Engineer: What surface does this minibinder cover on its target, holo-ACP synthase from an unclassified Symploca?

Analyst: A largely hydrophobic patch of helices and aromatic-rich loops, bordered by polar residues. All structures and outcomes here are computed, not measured.

Engineer: The target sequence is MPISRALPNQILIGYDIQSIKELQSKSALLSSPNFFSEYERNYCLKKKEPTASFAGILCVKEAFIKAISGISGIPYFTFSDFEVRHSYNGRPKVLLKGHISQWCEARAIDIDVSISHSGGFAAATVLLYIKGNVCEKGKLCEE

The starting binder is MDELEELRRAAREMVEESRGRIRSEEDLEEIKAEIQEFLMEQSIALSDAFMVMQEIVEELDQIFERVRRRR

This is the structural model for those sequences.
Amino acid sequence: MPISRALPNQILIGYDIQSIKELQSKSALLSSPNFFSEYERNYCLKKKEPTASFAGILCVKEAFIKAISGISGIPYFTFSDFEVRHSYNGRPKVLLKGHISQWCEARAIDIDVSISHSGGFAAATVLLYIKGNVCEKGKLCEE
Amino acid sequence: MDELEELRRAAREMVEESRGRIRSEEDLEEIKAEIQEFLMEQSIALSDAFMVMQEIVEELDQIFERVRRRR
Repeated sequence: MPISRALPNQILIGYDIQSIKELQSKSALLSSPNFFSEYERNYCLKKKEPTASFAGILCVKEAFIKAISGISGIPYFTFSDFEVRHSYNGRPKVLLKGHISQWCEARAIDIDVSISHSGGFAAATVLLYIKGNVCEKGKLCEE
Repeated sequence: MDELEELRRAAREMVEESRGRIRSEEDLEEIKAEIQEFLMEQSIALSDAFMVMQEIVEELDQIFERVRRRR
């Protein structure tokens, strides 16, 4: 009787919602290079409502953290190491930098994101696709 | 709030417990990751956890700089 089955691929989901008005009172966070890369800051400051753009990006970063919260062995990173970029049609993508990029590549983690704005709020969903080599507590198995 | 100050205290205790391990950039990176993981597991806003982490990183960097200067 064969019981040979590769470990299933995993999908982890994170979600966050942020009041744009509430974020306006957190100017230290908005100006912090640990939270927003220079690319993200320049992008947001060009928008008609910069704080709304910041809120969307922050939502992605917080949603990402929620998605990985059960995985052990995460390297030190800053929020600016998850650089959110926008394609020509406005779709967000995440560009990973530094140790967190290498960590995700080693684990074959792919990231999809979506951002929405409505009613004075920003929201984001992050999906992580993890190949089925992940063992207990999210550590990769050799193979 | 009281929860945030308790987390600052706990994180600083982790720094003190790790002080003797700070010998290389690799050691420093591992300690930062351990404290970050601890803070991410707490039931507080993630922006607050990362603000605490920023404070901890500054302290760890100062400790490491002193270790480097003694060599």

Is there any binding penalty from swapping E to A at position 26 and S to D at position 43?

Analyst: None; the prediction is a bonus, so this becomes the working design. Neither position steadily touches the target, before or after. Binder Q54 gains a hydrogen bond to target N34, suggesting an indirect effect.

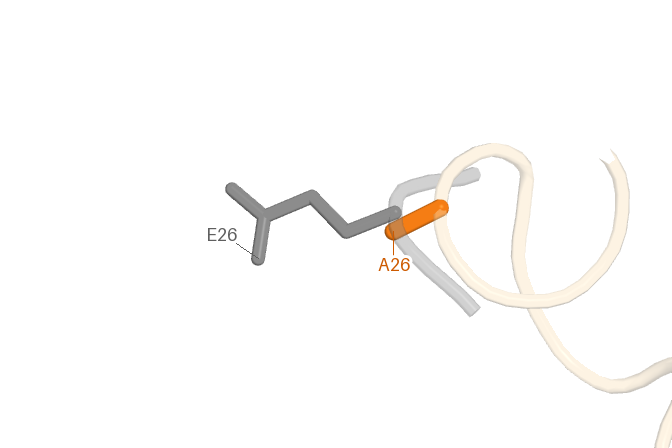
E to A at position 26, with no target residue close enough to draw; close-ups show old side chains gray, new ones orange and target residues blue. These views use one predicted model apiece and draw its polar contacts as dashes; the text goes by what most predictions agree on, which may be fewer bonds.

Engineer: Characterise the outcome of F to L at position 50, in helix 3.

Analyst: Greatly impaired predicted binding. F50 nestles against target F35, F77 and F79, while leucine misses F77, and nearby contacts go too. This aromatic cluster probably needs the larger ring.

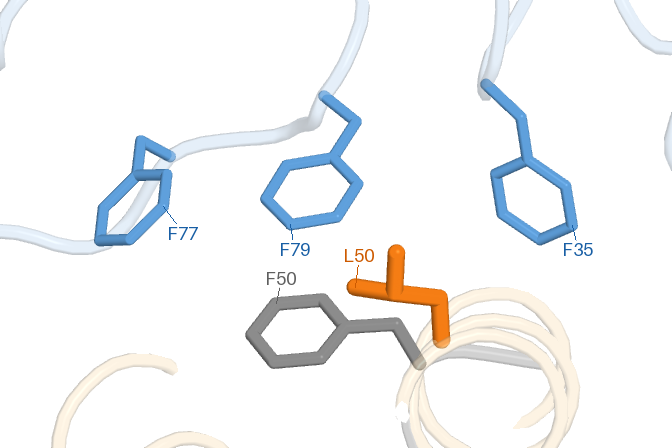
F to L at position 50, with target F35, F77 and F79.

Engineer: Does L to I at position 46 make a poorer binder?

Analyst: No, a roughly equivalent one in the model, and we keep leucine. Both lie against target E62 and I65. Isoleucine trades K66 for F79, and other gains and losses apparently balance.

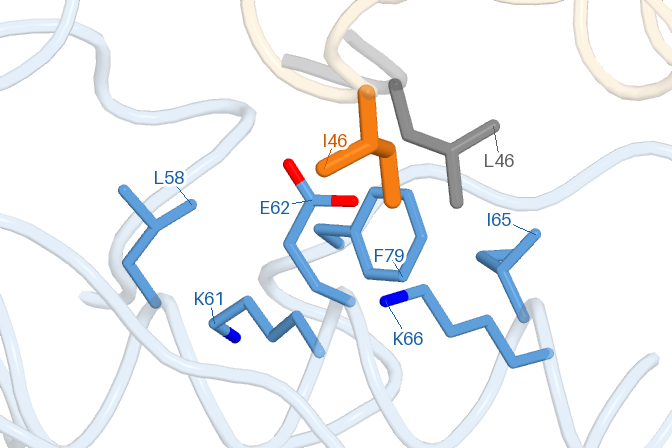
L to I at position 46, with target E62, I65, K66 and F79.

Engineer: Would L to K at position 46, with D to G at position 48, help or hurt?

Analyst: Hurt, by prediction. Lysine keeps target E62 and I65 but loses K66, and glycine gives up a glancing contact with target K26. Glycine may also loosen helix 3, but the swaps aren't separated.

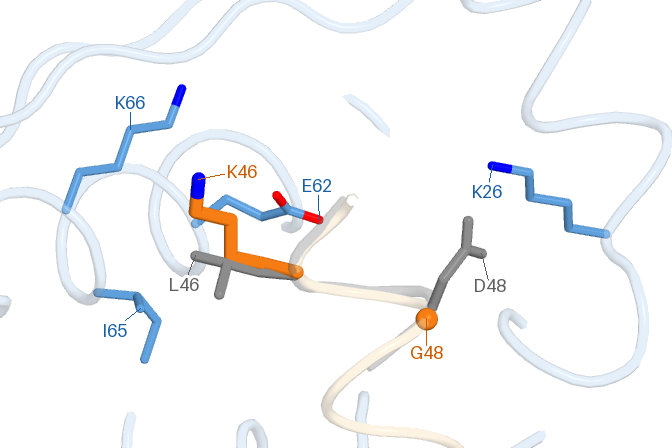
L to K at position 46 and D to G at position 48, with target K26, E62, I65 and K66.

Engineer: I need to at least match the working design. Do A to E at position 26 and M to I at position 51 clear that bar?

Analyst: No, they are predicted to fall short. M51 reaches target A28, L29 and F35; the shorter isoleucine reaches only F35. That may matter, though position 26, still out of contact, also undoes an earlier swap.

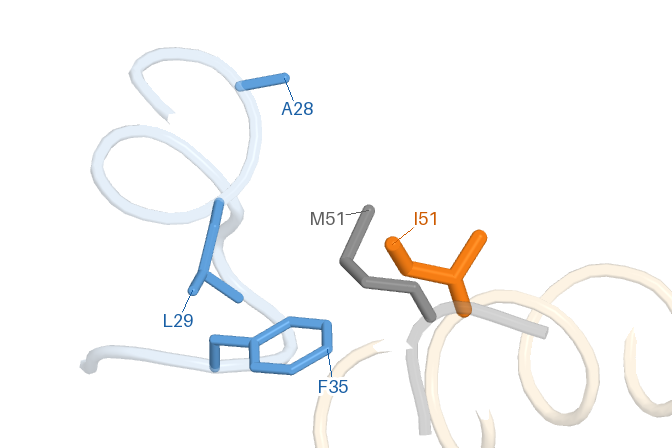
M to I at position 51, with target A28, L29 and F35.

Engineer: Do E to Q at position 29 and M to L at position 53 reduce binding?

Analyst: No, they increase predicted binding, and both join the working design. Position 29 still only grazes target Y76 and H99, and position 53 still rests on Y76. The contacts don't explain the gain.

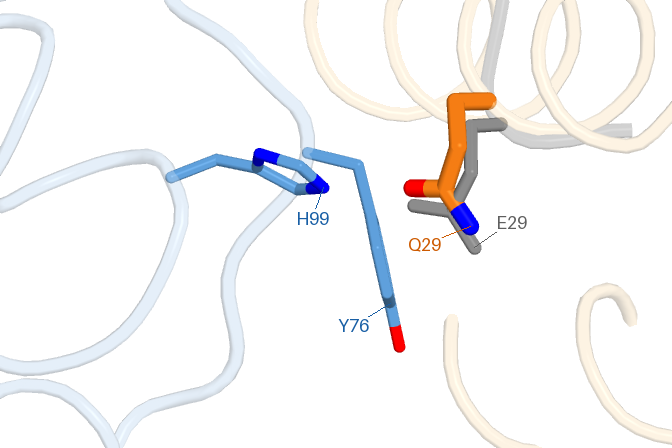
E to Q at position 29, with target Y76 and H99.

Engineer: Any penalty from Q to K at position 36 with Q to L at position 54?

Analyst: Yes, a large predicted one, with no reliable placement of the binder. Q36 hydrogen-bonds to the target backbone at P75 and F77, and Q54 to target S32 and N34. Losing either amide could be responsible.

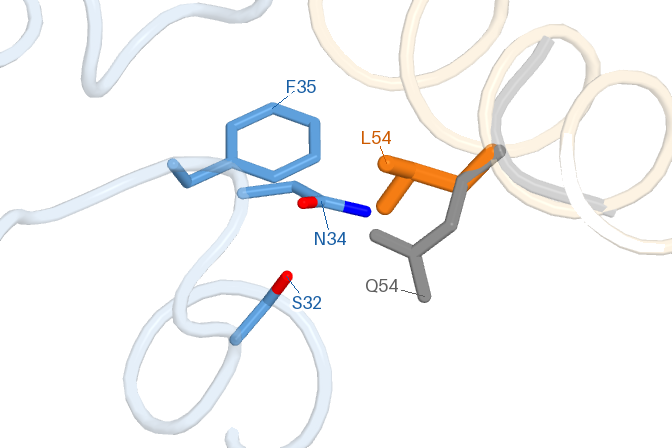
Q to L at position 54, overlaid on the earlier pose, with target S32, N34 and F35.

Engineer: How would you characterise S to V at position 47?

Analyst: Severely impaired binding is predicted, and the pose is uncertain. S47, in helix 3, makes a backbone hydrogen bond with target E62. A branched, nonpolar side chain may fit poorly beside that acid.

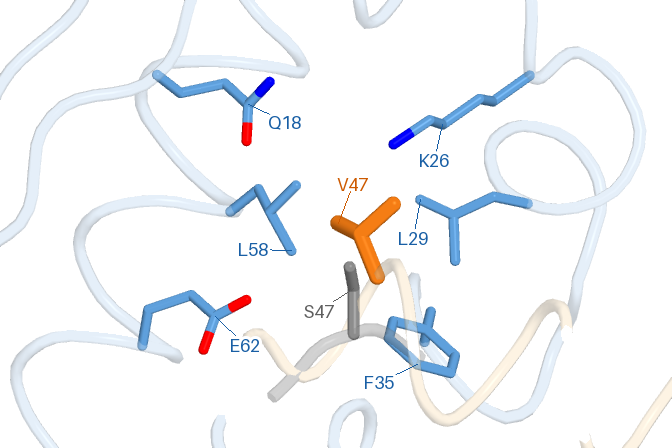
S to V at position 47, with target Q18, L29, L58 and E62.

Engineer: Is the binder poorer with L to F at position 46 and F to V at position 50?

Analyst: Yes, far poorer in the model, which finds no trustworthy pose. L46 lies along target E62, I65 and K66, where a ring might crowd. Valine probably underfills the aromatic cluster, as leucine seemed to, though either swap could contribute.

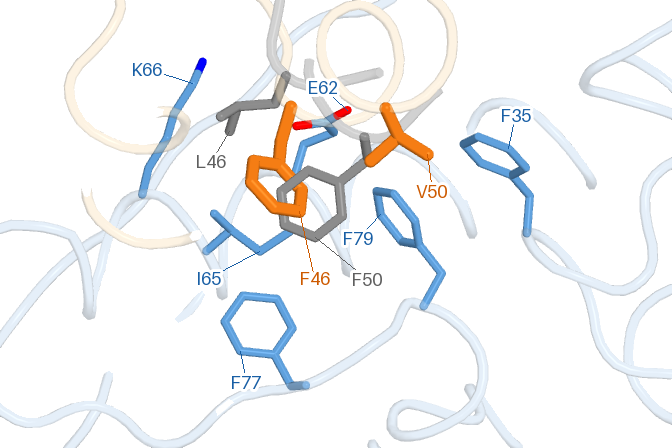
L to F at position 46 and F to V at position 50, with target F35, E62, I65, K66, F77 and F79.

Engineer: Would V to Y at position 57 help or hurt?

Analyst: Hurt badly, the prediction says. V57 touches target Y76, whereas the tyrosine finds no steady partner. Binder L53 also loses Y76 and F50 loses target I65, so the bulk probably shifts helix 3.

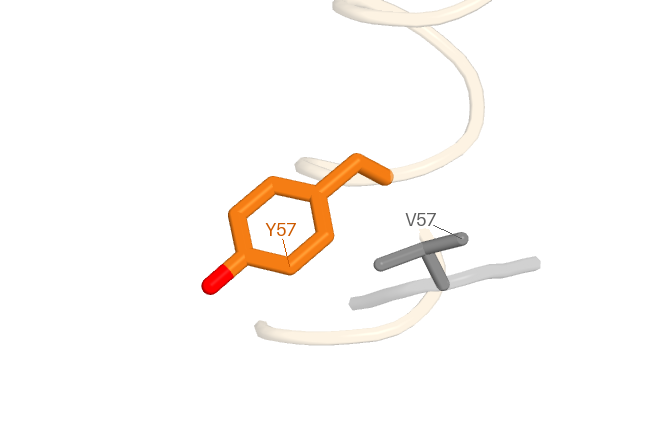
V to Y at position 57, the old binder overlaid on the new pose, with no target residue close enough to draw.

Engineer: Do L to I at position 53 and V to M at position 57 match the working design?

Analyst: No, predicted binding falls short. Methionine keeps target Y76, but isoleucine loses it, and the contacts of binder L46 rearrange. Branching near the backbone may cost position 53 its reach.

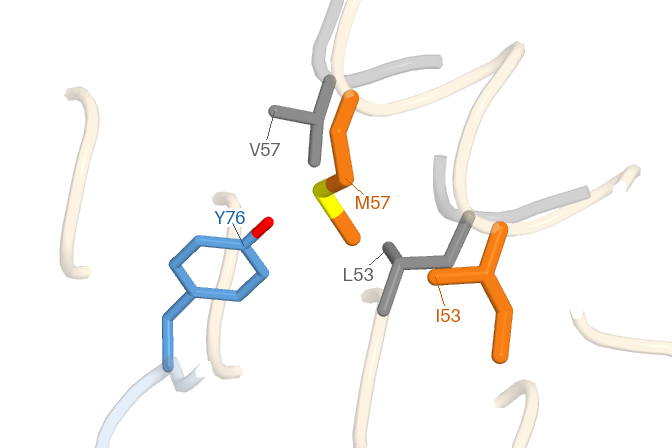
V to M at position 57 and L to I at position 53, with target Y76.

Engineer: Do K to N at position 32 and Q to M at position 54 reduce binding?

Analyst: Yes, predicted binding drops sharply, leaving no dependable pose. K32 lies against target Y76, which asparagine may be too short to reach. Methionine, meanwhile, puts a nonpolar group beside target S32 and N34.

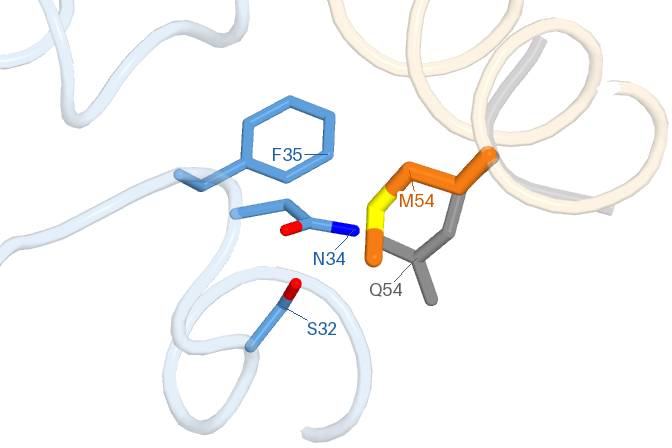
Q to M at position 54, overlaid on the earlier pose, with target S32, N34 and F35.

Engineer: Any penalty from K to E at position 32 with F to S at position 50?

Analyst: Yes, a heavy one is predicted, and the placement is unclear. Serine can hardly replace a ring touching target F35, I65, F77 and F79. The charge reversal beside target Y76 can't be judged separately.

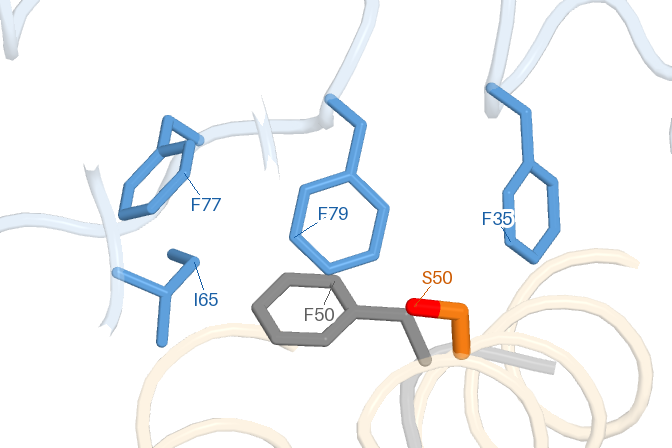
F to S at position 50, with target F35, I65, F77 and F79.

Engineer: Characterise M to W at position 40 with S to Q at position 47.

Analyst: Impaired predicted binding. Tryptophan keeps target I65 and trades S69 for F77. Glutamine hydrogen-bonds to target Q18 and E62, yet binder F50 loses F77 and Q54 loses its bond to N34. The bigger side chains may displace established contacts.

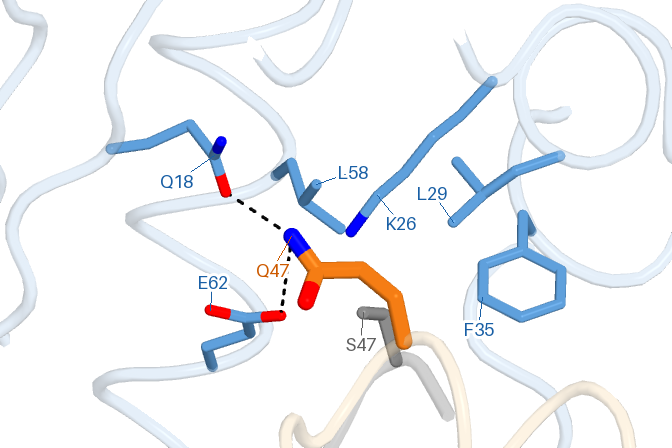
S to Q at position 47, with target Q18, L29, L58 and E62.

Engineer: Do S to V at position 47 and L to M at position 53 make a poorer binder?

Analyst: Yes, much poorer by prediction. Methionine still touches target Y76. Valine meets target L29 and L58 but loses the E62 bond, and binder Q54 loses its bond to N34. Valine was costly alone, making it the likelier cause.

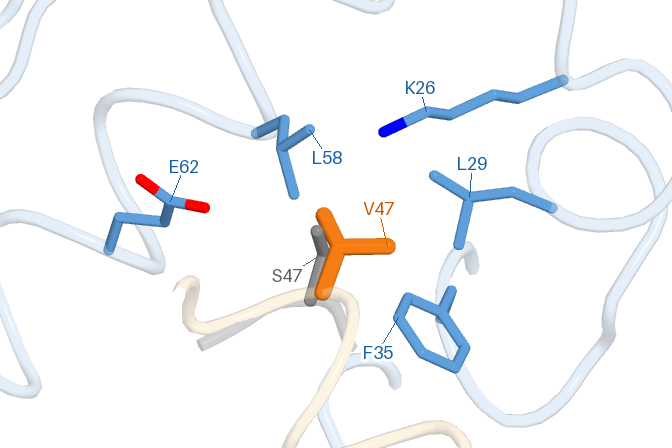
S to V at position 47, with target L29, L58 and E62.

Engineer: Would A to V at position 33, with L to K at position 46, help or hurt?

Analyst: Neither, really, in the model, so the working design stands. Valine keeps alanine's contacts with target P75 and Y76. Lysine loses K66 but adds a backbone hydrogen bond with E62, and binder S47 gains contacts. The earlier loss with lysine may therefore owe more to glycine.

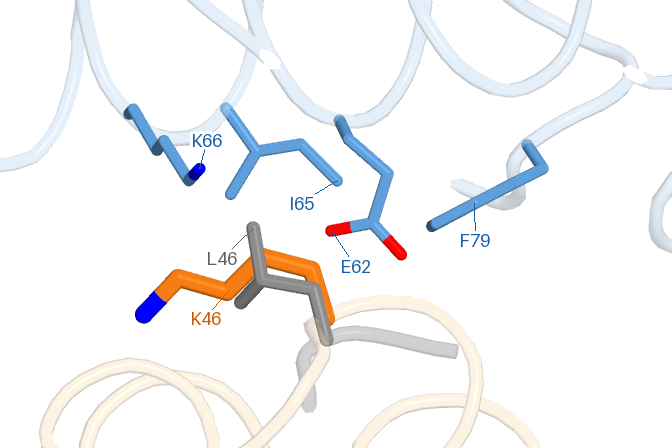
L to K at position 46, with target E62, I65, K66 and F79.

Engineer: Does M to I at position 40 at least hold level?

Analyst: No, it is predicted to fall far short, without a convincing pose. M40 extends from helix 2 to target I65 and S69, a fit that may require a long, flexible side chain.

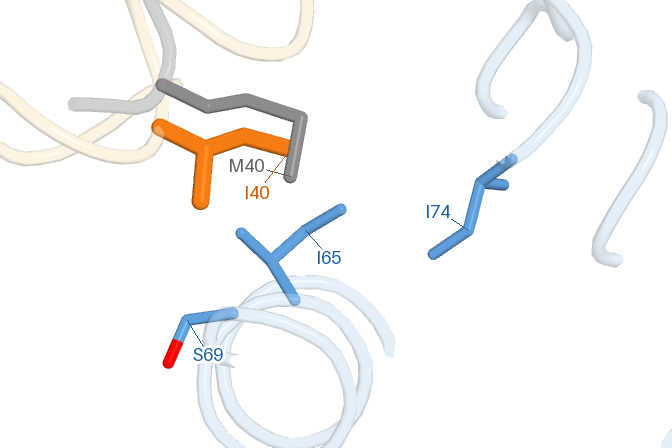
M to I at position 40, with target I65, S69 and I74.

Engineer: Does Q to N at position 54 reduce binding?

Analyst: No, it increases predicted binding, and we keep it. Asparagine still touches target N34 but drops the hydrogen bonds to S32 and N34. The contacts don't explain this; perhaps a shorter amide simply fits more easily.

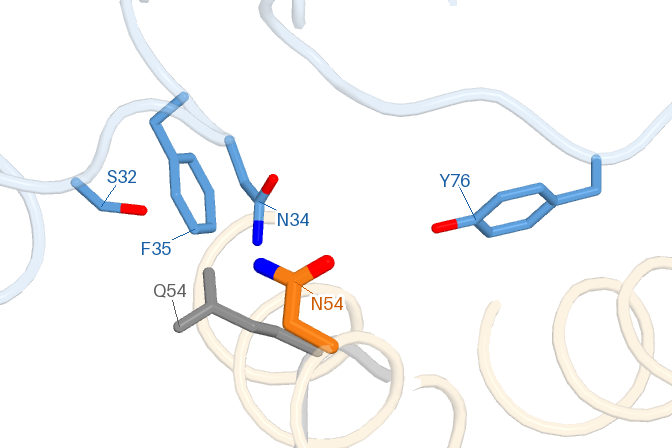
Q to N at position 54, with target S32, N34, F35 and Y76.

Engineer: Which design is best overall?

Analyst: That one, carrying A26, Q29, D43, L53 and N54. It has a confidently modelled interface and far better predicted binding than the start: MDELEELRRAAREMVEESRGRIRSEADLQEIKAEIQEFLMEQDIALSDAFMVLNEIVEELDQIFERVRRRR

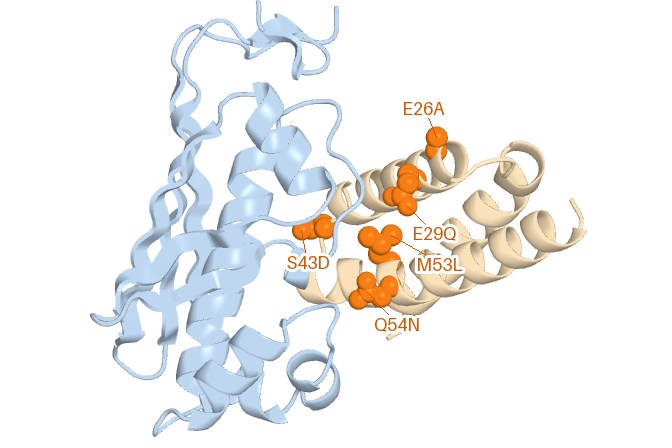
The final complex, target pale blue and binder pale orange, with side chains changed from the start as orange spheres.

Engineer: So what does this target want from a binder?

Analyst: The predictions favor phenylalanine at position 50, filling the target's aromatic cluster, supported by M40, M51 and a more tolerant position 46, where leucine or isoleucine serves. Binder K32, A33, L53 and V57 surround target Y76, while Q36 hydrogen-bonds to that loop's backbone. Small polar residues are favored at position 47, beside target E62, and position 54, beside target N34.

They argue against shrinking position 50, isoleucine at 40, valine at 47 and tyrosine at 57. The cases against glycine at 48, isoleucine at 51 or 53, nonpolar residues at 54, and replacing K32 or Q36 are less certain, because those swaps came only in pairs.